The site on this MurR/RpiR family transcriptional regulator from the *Streptomyces violaceusniger* group posed a problem of mixed chemistry. Its helices and loops placed acidic and basic side chains beside leucines, alanines and a proline, so a binder had to cover nonpolar surface without burying charges unpaired. The binder was a 125-residue nanobody.

Target sequence: MAEVGQQRRAVHVEAQQHGAAGAARPPGSLDRPGRGRIHETRRSLRADAFAAAVERLLPAEEVMIFGAGPSGIIAEYLALRLNRLGLKARHTADMGFRLPDALVPLSADDVVAIFAPARLFKEIEVIIDHAEEVGAPVVLITDALGPALGDRVAVTLLATLSASGATRETLGSLAVVDALALAVASQLGERALETSELLARLRGHFLPPNSPHYGRDE

Starting nanobody: QVQLVESGGGSVQAGGSLRLSCAASGTIVYKYNFGWFRQAPGKEREGVAALLSVTGRAYYADSVKGRFTVSLDNAKNTVYLQMNSLKPEDTALYYCAAKRARGDNDENLSDADYWGQGTQVTVSA

Here is the predicted structure of the unmutated complex.
Amino acid sequence: MAEVGQQRRAVHVEAQQHGAAGAARPPGSLDRPGRGRIHETRRSLRADAFAAAVERLLPAEEVMIFGAGPSGIIAEYLALRLNRLGLKARHTADMGFRLPDALVPLSADDVVAIFAPARLFKEIEVIIDHAEEVGAPVVLITDALGPALGDRVAVTLLATLSASGATRETLGSLAVVDALALAVASQLGERALETSELLARLRGHFLPPNSPHYGRDE
Amino acid sequence: QVQLVESGGGSVQAGGSLRLSCAASGTIVYKYNFGWFRQAPGKEREGVAALLSVTGRAYYADSVKGRFTVSLDNAKNTVYLQMNSLKPEDTALYYCAAKRARGDNDENLSDADYWGQGTQVTVSA
């Protein structure tokens, strides 16, 4: 391994541990069980795996993001966050015979992200097979599928499942989305600001007249 | 698509310094890894430095380690090569090259997609 005086882009995944005193219900609010999941996910992200995921996303021509069911909503959210930063991204939750339409445009310059907490749908295998054929790297965000799929993807990020059931598969994945978006924003710096200014101008079309509106100073 | 324009070359006495610039246009620099190459008369072109733009990792030829530093200014879309303690052996035409980044650690840019026209560096004894 060649070593030079480079700086690792470590994204610190920091979690504040709120040690509930062993009570069956955490003190405070309903958010306590969900908060525990967020802290565990942030703590369990390996710094090198997380950095590798950001390294794959940043140069991508387009990021195609897949998720089934509730993970499809998470995929849409990541696409929104990346687009707001100036990275081209799209999401799909298409299953069955609609999935190929989402895959046809994929090329080696693209990256695929997959939110798959525990269940290995046939669609995930099809996506990985095709991504391998075209040379698009895959970033897998999962709780349980690392052993089955880890050798076939460029990066695996852990997103632990919620114990509470109501948000079972989304809180850990949401924490990963927030961490990725923050790390990408940090790397893009001024270029993310250019996109933010464009967003503010476009939103200006929907503000009442005479409001302070634009982020553009002449 | 991507256009690379080098500048900053010139003549300097041994022990001197120069800073080469490579202005990139037509893309966002983090989508590419960048390299500096040089070719002396009658010699094959050789890699001098590589910068993996996303990670910030830099690689150097043994002959220039400790003397040359490659860096990137995202805001100006420009890659730099700071050359210190120059020797007559550093005399060459210096090229900037860009290769599509894949988020891996591939520092070999000899097959880069885009090349600049080159800027001459001459180091006199």

All structures were generated computationally, and effects on binding were predicted from them rather than measured. Residues were numbered sequentially along each chain, not by an antibody scheme.

In the starting model, the binder's Lys31, Val54 and Ala101 lay against target Pro59, while its Lys31, Arg100 and Arg102 formed salt bridges to target Glu61, Asp109 or both. Each mutant was made from and compared with the template, the best design at that point.

## Mutant 1

Ser53Pro/Asp104Pro was predicted to be deleterious and was dropped. Binder Ser53 (CDR2) had made no stable contact, and Asp104 (CDR3) had only grazed target Arg56. The mutant could not be placed reliably, possibly because proline, which restricts the backbone and removes its amide hydrogen, distorted one or both loops.

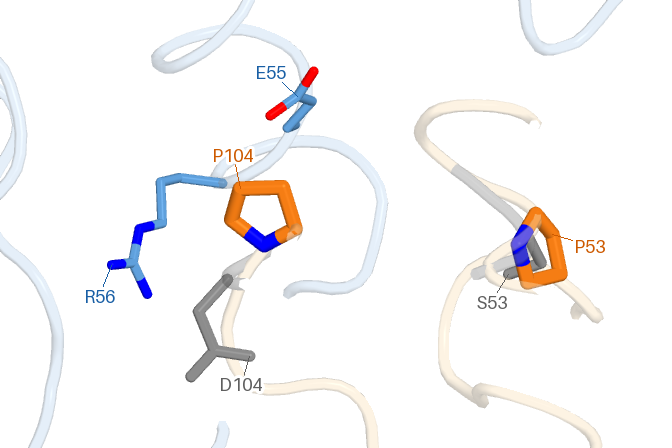
Ser53Pro/Asp104Pro laid onto the template's pose, with old side chains in gray, new ones in orange, and target Glu55 and Arg56 in blue. Only one of the repeated predictions is pictured each time, with dashes for its possible hydrogen bonds; the discussion ignores those that don't recur across predictions.

## Mutant 2

With Val54Arg, computed binding went down sharply, and the template stayed. In CDR2, Val54 had nestled against target Glu55, Leu58 and Pro59, whereas the mutant had no dependable pose. A long, charged side chain probably suited this compact, largely nonpolar contact poorly, despite the nearby glutamate.

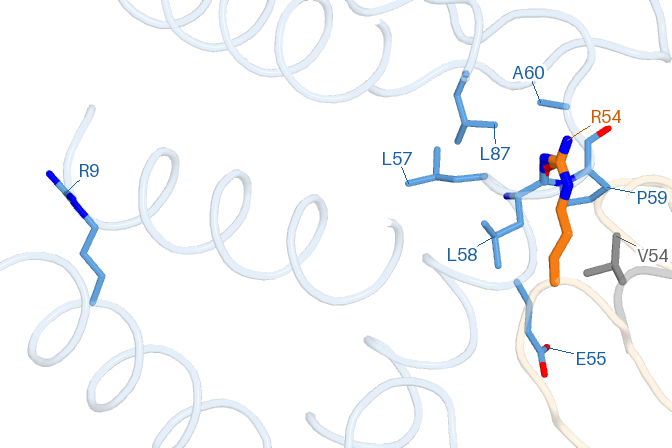
Val54Arg with target residues including Glu55, Leu58 and Pro59.

## Mutant 3

Tyr30Ile/Asn105Arg was predicted to be beneficial and became the template. In CDR1, Tyr30 had lain against target Leu58, Leu87 and Leu188; in the shifted pose, the smaller isoleucine kept only Leu58. In CDR3, Asn105 had lacked a steady partner, whereas arginine formed salt bridges with target Asp48 and Glu55. The new charge pairing was a plausible contributor, but the edits were not tested separately.

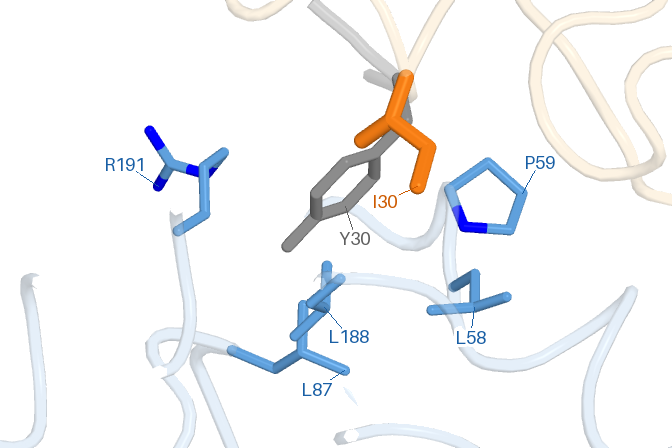
Tyr30Ile with target residues including Leu58, Leu87 and Leu188.

## Mutant 4

Computed binding went up with Val29Trp, which was carried forward. The CDR1 valine had made no lasting contact, and the tryptophan only brushed target Gln187. The pose also shifted, and so light a contact did not by itself explain the gain.

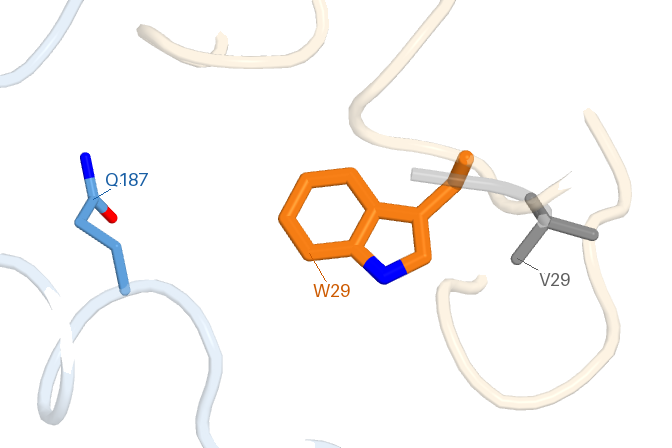
Val29Trp with target Gln187.

## Mutant 5

Ile30Asn/Tyr59Ser was predicted to be neutral and was not kept. Binder position 30 exchanged nonpolar contact with target Leu58 for a hydrogen bond to that residue's backbone, while binder position 59 (CDR2) remained unengaged. The pose shifted, bringing binder Trp29 against target Arg191. These gains may have offset the lost packing.

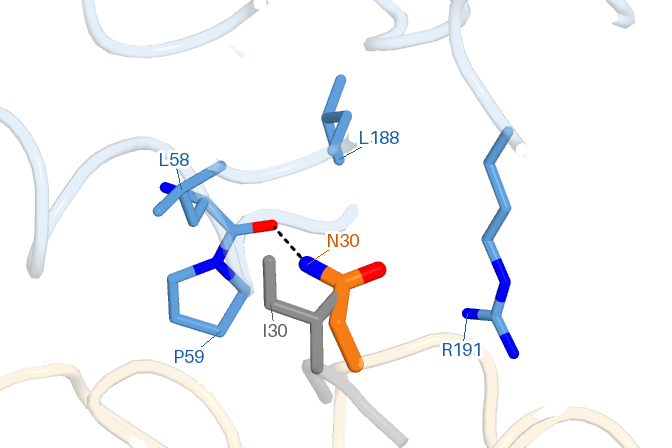
Ile30Asn with target Leu58, Pro59, Leu188 and Arg191.

## Mutant 6

Thr55Asn/Ala101Trp was predicted to be strongly deleterious and was discarded. Binder Thr55 (CDR2) had rested on target Glu55, and binder Ala101 (CDR3) on target Pro59. No reliable pose emerged for the mutant. An indole may have been too large for the space a methyl group had filled, although the asparagine could also have contributed.

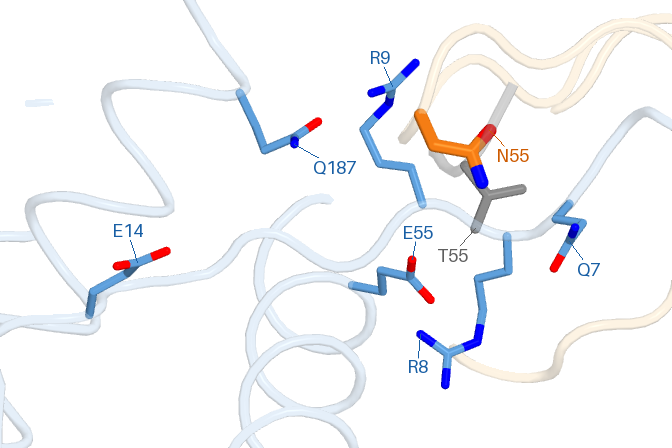
Thr55Asn with target residues including Glu14, Glu55 and Gln187.

## Mutant 7

Thr55Gly/Tyr59Arg left computed binding about level, so the template was retained. The glycine gave up threonine's contact with target Glu55 and only skimmed target Gln187, while binder Arg59 found no steady partner. As the pose shifted, binder Val54 lost target Pro59, but the binder's Gly103 backbone hydrogen-bonded to target Arg56 and its Arg105 settled against target Glu55. The threonine therefore appeared dispensable, at least with these compensations.

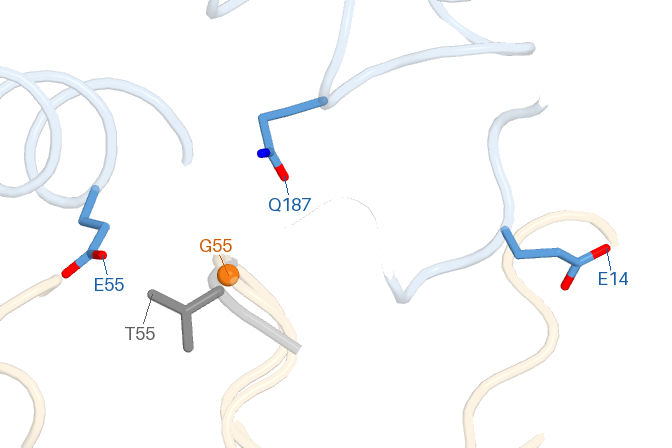
Thr55Gly with target Glu14, Glu55 and Gln187.

## Mutant 8

Computed binding went far down with Val54Phe/Thr55Val, which was rejected. Both original residues had contacted target Glu55, and Val54 also met target Leu58 and Pro59. The mutant could not be positioned with confidence. Together with Val54Arg, this suggested a size limit at binder position 54, although losing the threonine hydroxyl may also have mattered.

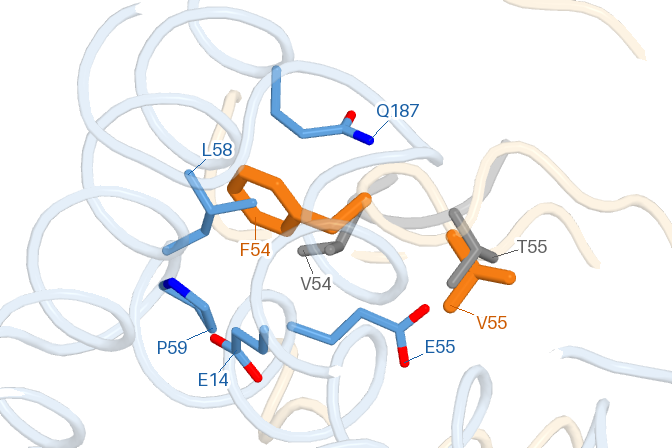
Val54Phe/Thr55Val with target residues including Glu55, Leu58 and Pro59.

## Mutant 9

Tyr59Leu/Arg105Asp was predicted to be deleterious and was set aside. Binder position 59 made no stable contact before or after. Binder Arg105 had paired with target Asp48 and Glu55, whereas the aspartate only grazed target His18 in a different pose. Reversing the charge beside two carboxylates probably replaced attraction with repulsion.

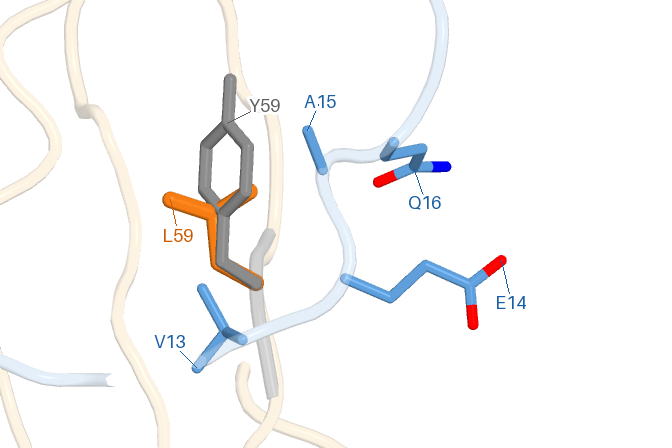
Tyr59Leu, with the old binder laid onto the new pose, beside target Val13, Glu14, Ala15 and Gln16.

## Mutant 10

With Ile28Glu/Tyr59His, computed binding went up, and both edits entered the template. In CDR1, Ile28 had leaned on target Arg191. In the shifted pose, glutamate preserved that packing and added a salt bridge to the same arginine. Binder His59, like the tyrosine, had no steady partner, making the charge pair the likelier, though unproven, cause.

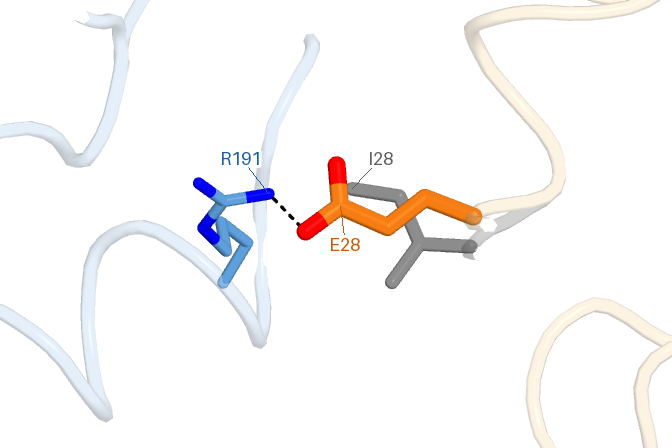
Ile28Glu with target Arg191.

## Mutant 11

Arg57Lys was predicted to be neutral, and the template was unchanged. Neither side chain at this CDR2 position engaged the target consistently, and the positive charge was conserved.

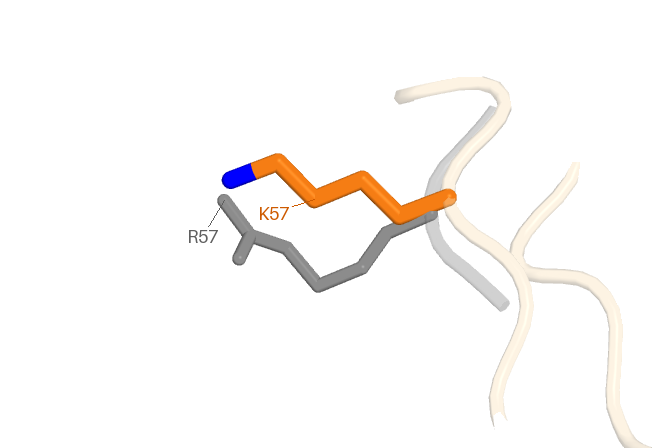
Arg57Lys, with no target residue close enough to draw.

## Mutant 12

Arg57Lys/Glu107Tyr was predicted to be beneficial, and both edits were kept. Because Arg57Lys alone had been neutral, the gain pointed to Glu107Tyr in CDR3, by itself or in concert with the lysine. Neither position made stable target contacts before or after, so the contacts offered no explanation.

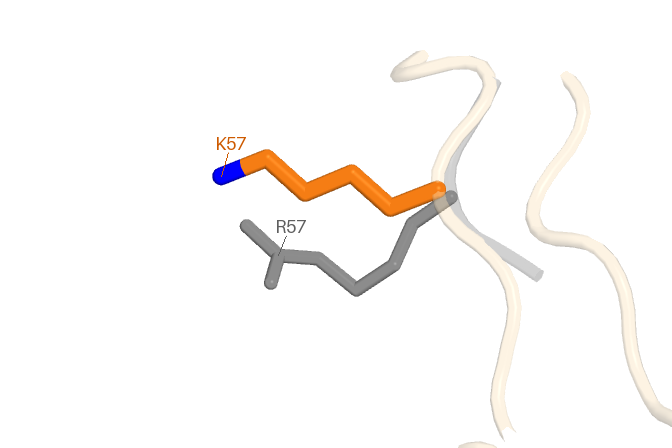
Arg57Lys in the double mutant, with no target residue near enough to show.

## Mutant 13

Gly103Ala sent computed binding steeply down and was not adopted. This CDR3 glycine had lightly touched target Glu55, Arg56 and Pro59, and the mutant yielded no trustworthy pose. There may have been no room for even a methyl group, or the loop may have needed backbone angles that favor glycine.

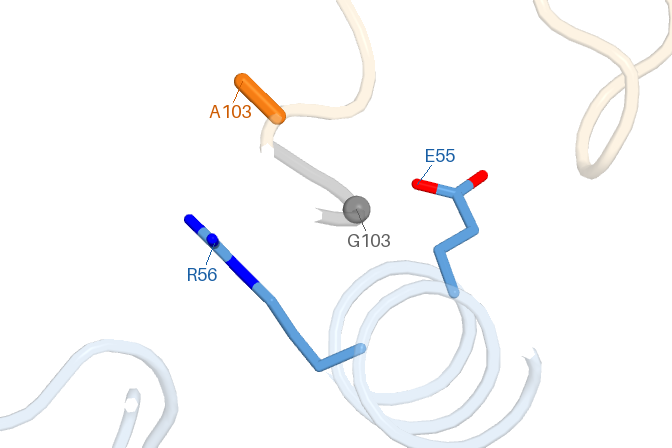
Gly103Ala with target Glu55 and Arg56.

## Mutant 14

For Glu28Phe/Arg105Asp, computed binding went down, and the template stood. Binder Phe28 lay against target Leu188 and Arg191 but forfeited the salt bridge to the latter, and binder Asp105 lost the bridge that arginine had still made to target Glu55. Binder Arg102 also traded its pairing with target Asp109 for a hydrogen bond to the backbone of target Gly135. The new contacts apparently could not replace the lost charge pairs, though each edit's share was unresolved.

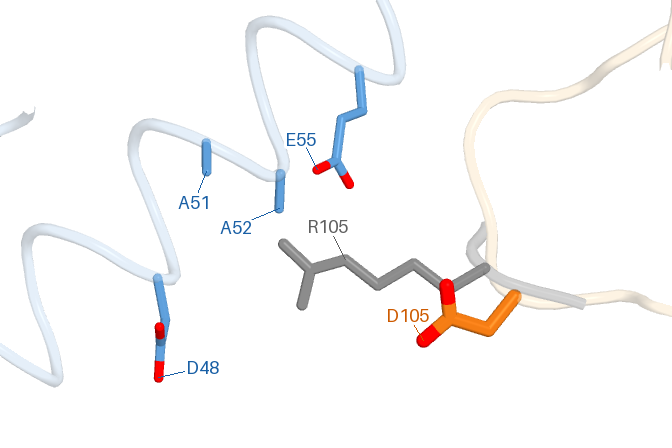
Arg105Asp with target Asp48, Ala51, Ala52 and Glu55.

## Mutant 15

Ser110Asp made little difference to computed binding and was not retained. This CDR3 position had no persistent target contact as serine or aspartate, consistent with its tolerance of the added charge.

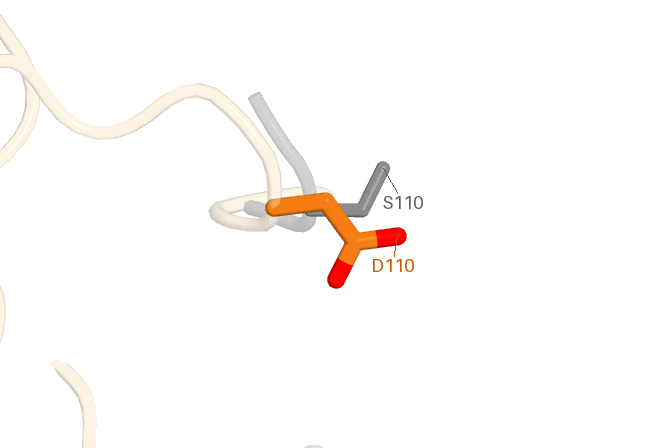
Ser110Asp, with no target residue within drawing distance.

## Final design and preferences of the site

The best design was mutant 12, which carried Ile28Glu/Val29Trp/Tyr30Ile/Arg57Lys/Tyr59His/Asn105Arg/Glu107Tyr. Its predicted binding was far better than that of the starting nanobody, and its interface was modelled with confidence.

Final nanobody: QVQLVESGGGSVQAGGSLRLSCAASGTEWIKYNFGWFRQAPGKEREGVAALLSVTGKAHYADSVKGRFTVSLDNAKNTVYLQMNSLKPEDTALYYCAAKRARGDRDYNLSDADYWGQGTQVTVSA

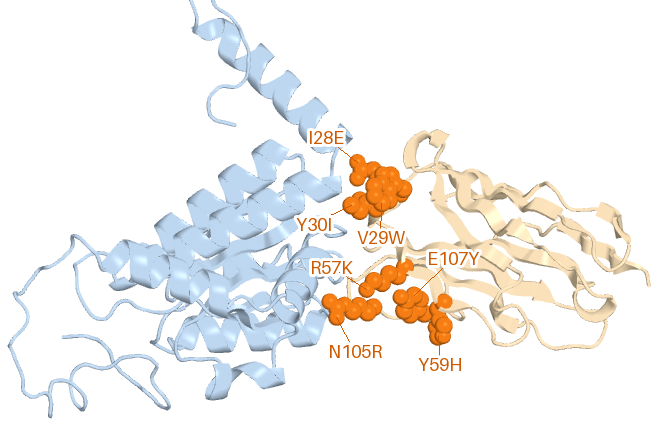
The final complex, with the target in pale blue, the binder in pale orange, and side chains that differ from the start as orange spheres.

The predictions favored compact nonpolar residues around target Leu58 and Pro59, supplied by the binder's Ile30, Val54 and Ala101, with complementary charges around them. Binder Lys31, Arg100 and Arg102, which were never varied, engaged the acidic pair of target Glu61 and Asp109. A basic side chain at binder position 105 was favored opposite target Glu55, and an acidic one at position 28 opposite target Arg191, although both arrived with a second edit. Binder Trp29 and Tyr107 were favored for reasons the contacts left unclear, while positions 30 and 55 tolerated asparagine and glycine, respectively, in double mutants.

The predictions disfavored mutants that enlarged binder Val54, Ala101 or Gly103, placed aspartate at position 105, or put prolines at both 53 and 104. Overall, they favored keeping the residues that face target Pro59 small and pairing the surrounding charges.